# Fitting a nanobody to a charged helical surface on FMN reductase

How can a binder grip a surface crowded with charge? This site on an FMN reductase from Thermodesulfobacteriota mixes acidic and basic side chains with a few hydrophobic ones. Covering a charge means displacing its water, a cost that new polar partners must repay.

The target sequence: MKICTLLGSAKKKGNTGTALGWIEAELESLGHEVARIHLNNTSIHGCLGCAKCRENPDEIACVQKDEALDVMERMILSDGVLFASPIYFWGFPAQMKLLIDRCFSLVTNYHKPGHTSLMEGKRVGLLVTGGDAFEQNAEGMFTAFERFADFLLARKQGGLYLAGCSDPSAFSDVEKEKAVALARSLVG

The starting nanobody, numbered sequentially along its chain: QVQLQESGGGLVQPGGSLRLSCSASGSGERLIPMGWYRQALGKQRELVANIFSEGLSDYIDSVKGRFTISRDNAKNMVYLQMNSLKPEDTAVYFCNAIAQSRANPKNINEYWGQGTQVTVSS

Structure prediction before any mutation:
Amino acid sequence: MKICTLLGSAKKKGNTGTALGWIEAELESLGHEVARIHLNNTSIHGCLGCAKCRENPDEIACVQKDEALDVMERMILSDGVLFASPIYFWGFPAQMKLLIDRCFSLVTNYHKPGHTSLMEGKRVGLLVTGGDAFEQNAEGMFTAFERFADFLLARKQGGLYLAGCSDPSAFSDVEKEKAVALARSLVG
Amino acid sequence: QVQLQESGGGLVQPGGSLRLSCSASGSGERLIPMGWYRQALGKQRELVANIFSEGLSDYIDSVKGRFTISRDNAKNMVYLQMNSLKPEDTAVYFCNAIAQSRANPKNINEYWGQGTQVTVSS
């Protein structure tokens, strides 16, 4: 399979990037093609709220010309997409949220008969890292992701929250095995 | 339908440079990424670099810092500037494009050029 990974961390070598690296290595060992996009290195602006993509439901997407179009095109050309980010304030970091909002342009006839998506049937998964426990911290982020996946008509292939780590050196084989399990669930 | 035509291959000494060009012609489809693959003798075809409509680019590690991909959307052209060439870069280089049907945006088609030989030899 062709797998696109989206890294929403500001740090290239932080906790999220390290755990994502384990997932990517497992996917490659299973014979899948993997390509990472580090979203902090992209020029993506927020959704304009203009609804131009909705005036042309059978045509392409967003009229705003920036790298969000390129990222969404990469997602469309992939069999699966893994979203990987730290948790900031009980939700997605700003750079990841910018992309998520632009994905409104991937869907036609939301709330109508004939609801379609350019992501329909593609596999999605979520990796999140944070300092605090999952409870009273990450539930809302995972719920929001599930709603987003349903909006895209995507296949939800699992999520993983890695808690309690101040830096990558604190990770153990337990976290790596959980990351490997998510990789296998994404392509399973 | 899309047709791809490469140019710019040739023989060059190690440390030299070449610029590959690929022109896309045809109608009814939007080009999403365009790029370059290469196939060395006895090896499988591998991606070298690709570039999306707004400039998002990928490179294999062995060419990073030496090769630069660029794209002219108005002319439907993609270029590969190859600097600091090494004998290991010797291969047939193929232009590639993935295109989306304008009439049915879920229809994705892949197109290949005929290939252009690049030989790096002292």

The nanobody's CDR2 loop lies against a target helix bearing Asp70, Glu73, Arg74 and Leu77, with CDR1 and CDR3 also reaching Leu77. All structures and binding effects here come from a computer model's predictions, and none is measured.

## Round 1

Three CDR2 substitutions come together: glutamate 54 to phenylalanine, glycine 55 to aspartate and leucine 56 to tyrosine. The variant is predicted to bind far worse, with no reliable placement on the target. All three original residues hydrogen-bond through their backbones to the target's Asp70. Added bulk or charge may disrupt this arrangement, but no single substitution can be blamed.

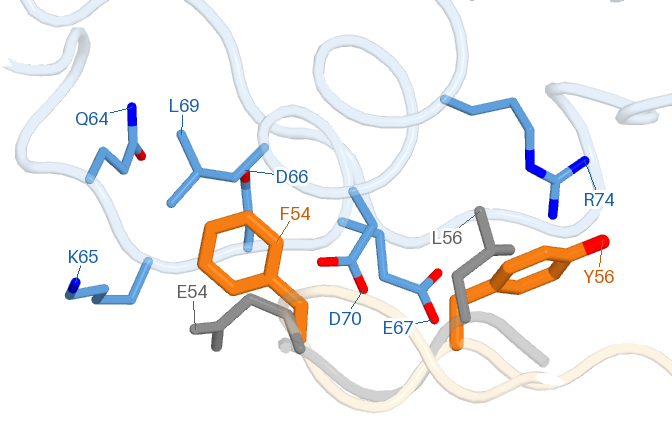
Tyr56 and Phe54 are overlaid on the earlier pose near target Asp66, Leu69 and Asp70, with old side chains gray, new ones orange and target residues blue. Each close-up shows one of several predicted models, with close polar atoms joined by dashes; the text goes by what most predictions agree on, which may be fewer bonds.

## Round 2

Changing serine 53 to aspartate in CDR2 is predicted to destabilize the complex severely. Ser53 makes a backbone hydrogen bond to the target's Asp70, whereas the variant finds no convincing pose. A new carboxylate is probably repelled by Asp70 and nearby Glu73.

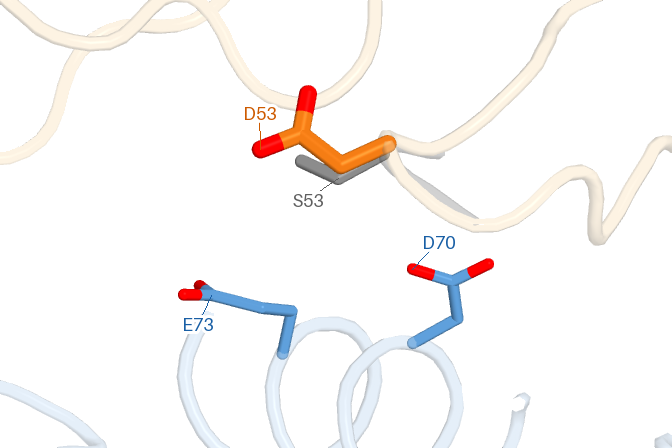
Serine 53 to aspartate, beside target Asp70 and Glu73.

## Round 3

With phenylalanine 52 to leucine in CDR2, predicted affinity is lower. The ring spans the target's Asp70, Glu73, Arg74 and Leu77, while leucine reaches only Asp70. Hydrophobicity alone seems insufficient without a broad, flat face.

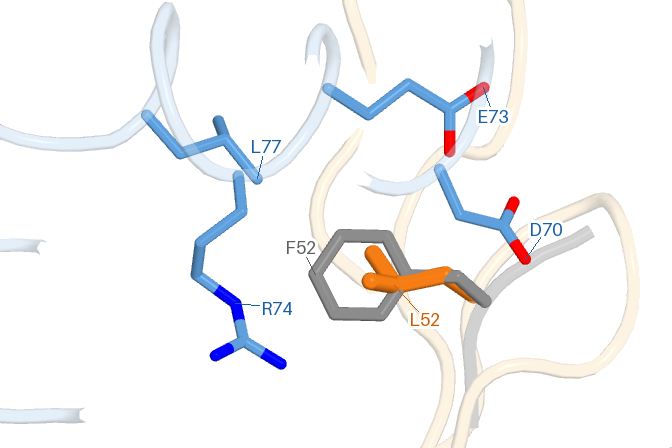
Phenylalanine 52 to leucine, with target Asp70, Glu73, Arg74 and Leu77.

## Round 4

Trimming isoleucine 98 to valine in CDR3 leaves predicted binding about the same. Both side chains rest against the target's Leu77, so the extra carbon appears dispensable. The running best keeps isoleucine.

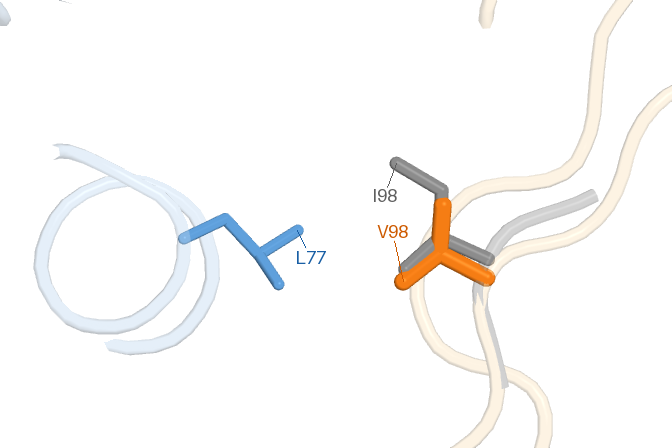
Isoleucine 98 to valine, next to target Leu77.

## Round 5

Leucine 56 to glutamine, in CDR2, is predicted to bind much worse. Leucine lies against the target's Asp70 and bonds to it through the backbone, but with glutamine the model cannot settle on a pose. Perhaps the nonpolar side chain helps seat the loop.

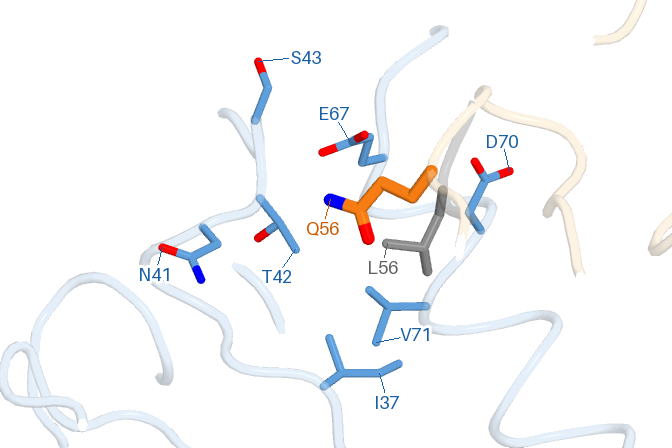
Leucine 56 to glutamine, overlaid on the earlier pose near target Ile37, Glu67 and Asp70.

## Round 6

Reducing serine 53 to glycine lowers predicted affinity. The backbone bond to the target's Asp70 survives, yet the binder's Ile32 and Ile98 leave Leu77, and its Lys106 loses a salt bridge to Glu120. A more flexible CDR2 might explain these distant losses.

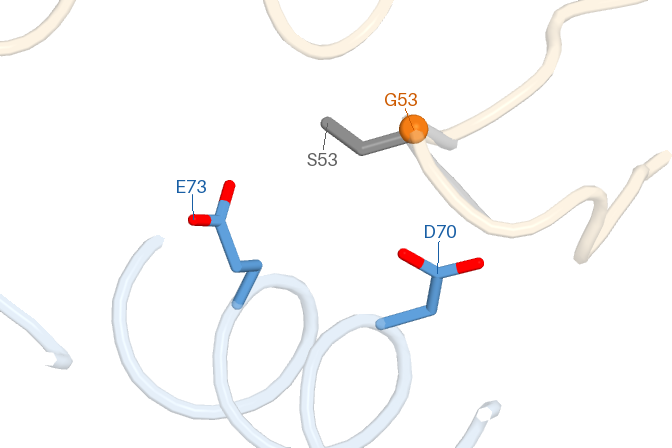
Serine 53 to glycine, beside target Asp70 and Glu73.

## Round 7

The substitution phenylalanine 52 to glutamate is predicted to destabilize the complex greatly. No dependable pose remains. The likely cost is twofold: the ring's cover over the helix disappears, and an acid arrives near the target's Asp70 and Glu73.

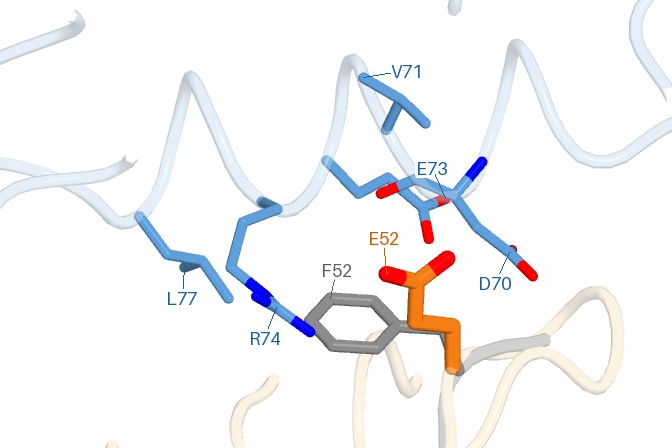
Phenylalanine 52 to glutamate, overlaid on the earlier pose by target Asp70, Glu73 and Arg74.

## Round 8

Glutamate 54 to methionine, in CDR2, is predicted to stabilize the complex, and becomes the running best. Both residues lie against the target's Lys65, Asp66, Leu69 and Asp70, with the same backbone bond to Asp70. The gain therefore probably reflects chemistry: methionine suits Leu69 and removes a negative charge from beside the aspartates.

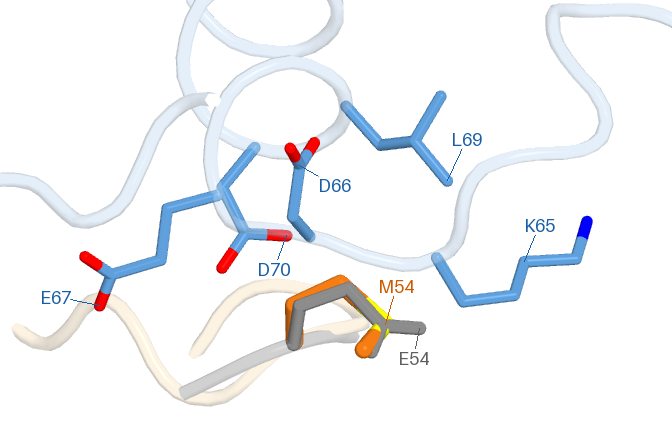
Glutamate 54 to methionine, among target Lys65, Asp66, Leu69 and Asp70.

## Round 9

On the Met54 design, phenylalanine 52 to leucine and leucine 56 to isoleucine in CDR2 join isoleucine 108 to threonine in CDR3. Predicted affinity is far lower. Position 52 loses the target's Glu73, position 56 trades Ile37 for Glu67, and Thr108 only grazes Leu77. The binder's Ile98 and Lys106 also lose their partners. Leu52 fares poorly alone, but each substitution's share here is unknown.

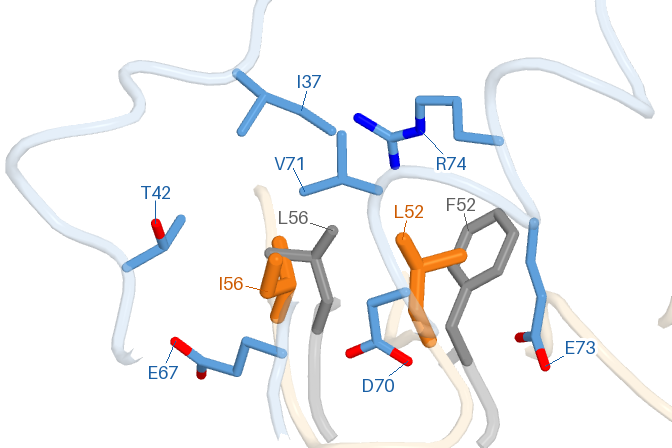
Leucine 56 to isoleucine and phenylalanine 52 to leucine, near target Ile37, Glu67, Asp70 and Arg74.

## Round 10

Lengthening aspartate 58 to glutamate in the binder's CDR2 makes little difference to predicted binding. Either acid forms a salt bridge with the target's Arg74, suggesting that charge matters more than reach. Aspartate stays.

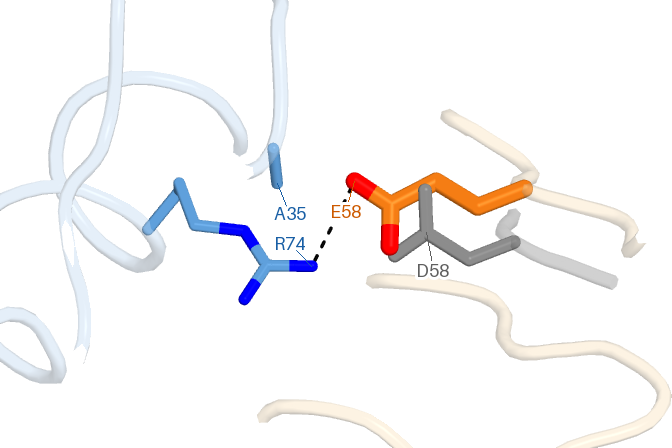
Aspartate 58 to glutamate, facing target Arg74.

## Round 11

Glutamine 100 to phenylalanine, in CDR3, is predicted to bind worse. The ring settles against the target's Ile76 and Leu118, which glutamine only brushes, and the binder's Arg102 gains bonds to the target backbone at Pro57 and Asp58. However, Ile32 and Ile98 both come off Leu77, a loss that apparently outweighs the gains.

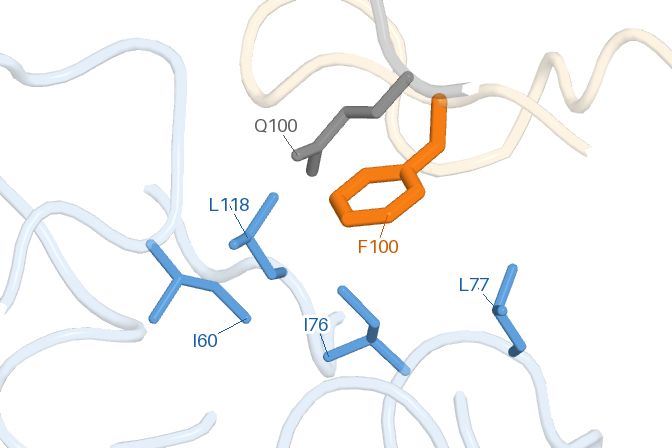
Glutamine 100 to phenylalanine, with target Ile76, Leu77 and Leu118.

## Round 12

Arginine 30 to tryptophan in CDR1 accompanies phenylalanine 52 to glutamate and serine 53 to glycine in CDR2. Together they are predicted to destabilize the complex sharply, leaving no trustworthy pose. All three original residues engage the target's Glu73, by salt bridge, packing and hydrogen bonding respectively. Both CDR2 substitutions are unfavorable alone, so little can be said about tryptophan.

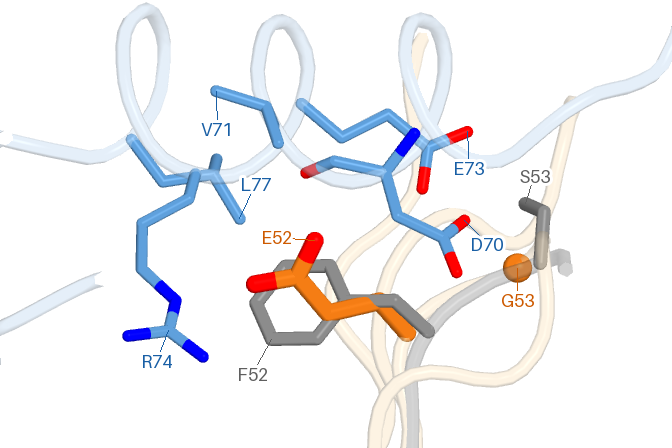
Phenylalanine 52 to glutamate and serine 53 to glycine, overlaid on the earlier pose near target Asp70, Glu73 and Arg74.

## Round 13

With serine 53 to arginine, predicted affinity is higher, and Arg53 joins Met54 in the running best. The backbone bond to the target's Asp70 persists, while serine's hydrogen bonds to Glu73 give way to a salt bridge, which the binder's Arg30 relinquishes. Positive charge plausibly suits this acidic spot, consistent with aspartate's poor showing.

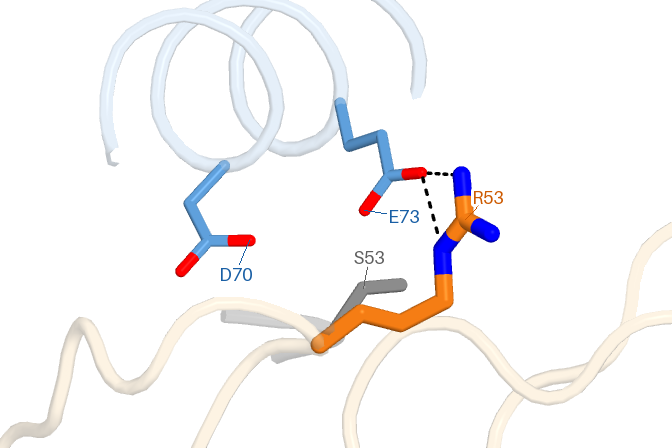
Serine 53 to arginine, beside target Asp70 and Glu73.

## Round 14

Asparagine 50 to glutamine and phenylalanine 52 to glutamate in CDR2 are combined with isoleucine 108 to phenylalanine in CDR3. This variant is predicted to bind far worse. Gln50 and Glu52 gain polar bonds to the target's Arg74, and Phe108 reaches Ile76 as well as Leu77. But the binder's Asp58 loses Arg74, Ile32 leaves Leu77, and position 52 covers less of the helix. The new salt bridge may merely replace the old one.

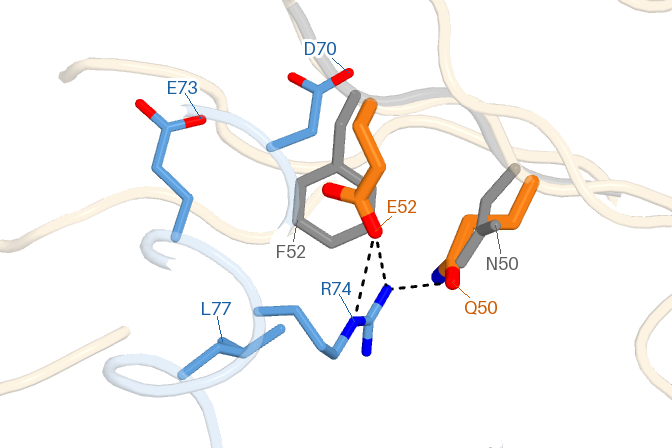
Phenylalanine 52 to glutamate and asparagine 50 to glutamine, near target Asp70 and Arg74.

## Round 15

Each loop receives a substitution: proline 33 to leucine in CDR1, phenylalanine 52 to tyrosine in CDR2 and proline 105 to arginine in CDR3. The trio is predicted to stabilize the complex, and all three enter the running best.

Leu33 keeps the contact with the target's Leu77, though Ile108 loses it, and Tyr52 covers the same residues as phenylalanine. Where proline touches the target's Asp58, Arg105 hydrogen-bonds to the backbone of Glu59 and Leu106 and lies against Glu59 and Leu118. The binder's Arg30 also reaches Glu59. Arg105 changes the contacts most, but its contribution is not isolated.

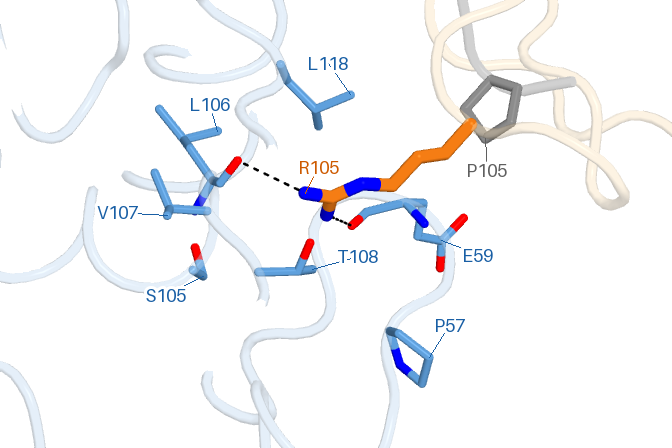
Proline 105 to arginine, among target Glu59, Leu106 and Leu118.

## Round 16

Changing the new arginine 105 to tyrosine makes predicted affinity far lower. Tyrosine keeps the target's Leu118 but loses the bonds to Glu59 and Leu106, and the pose shifts. Tyr52 gains a hydrogen bond to Arg74 and Ile108 returns to Leu77, without making up the loss. Arginine's ability to donate several hydrogen bonds seems important here.

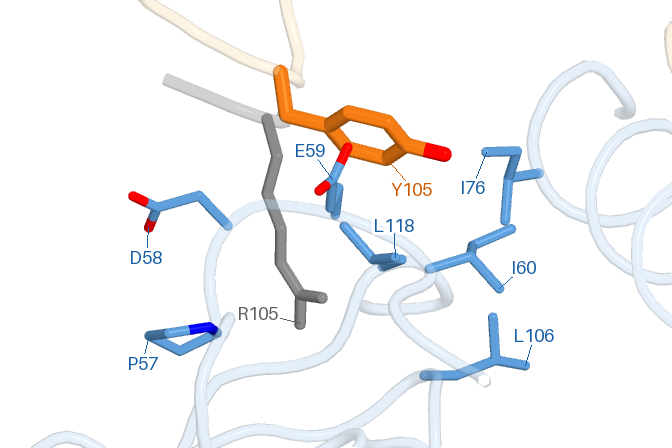
Arginine 105 to tyrosine, with target Glu59, Leu106 and Leu118.

## What this target wants

The best design overall comes from round 15 and carries Leu33, Tyr52, Arg53, Met54 and Arg105. It is predicted to bind far better than the start, with a confidently modelled interface.

Its sequence: QVQLQESGGGLVQPGGSLRLSCSASGSGERLILMGWYRQALGKQRELVANIYRMGLSDYIDSVKGRFTISRDNAKNMVYLQMNSLKPEDTAVYFCNAIAQSRANRKNINEYWGQGTQVTVSS

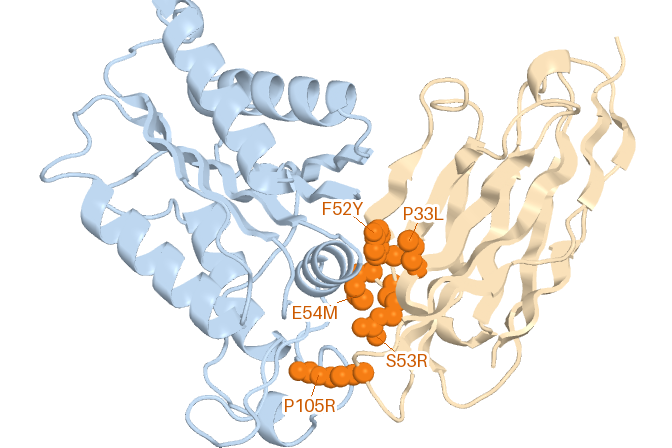
The final complex, with the target pale blue, the binder pale orange and side chains that differ from the start as orange spheres.

The predictions favor a CDR2 whose backbone, from 53 to 56, holds the target's Asp70. They favor an aromatic ring at 52, arginine at 53 for Glu73, methionine at 54 by Leu69, and leucine at 56. Either acid at binder position 58 serves Arg74.

Around this core, the favored design keeps hydrophobic residues at 32, 33 and 98 against Leu77. Its Arg105 bonds to the target's loop backbone, while Arg30 pairs with Glu59 and Lys106 with Glu120.

The predictions argue against acids at 52, 53 or 54, leucine at 52, glycine at 53, glutamine at 56 and tyrosine at 105. They also discourage adding contacts, as Phe100 does, at the expense of the cluster around Leu77.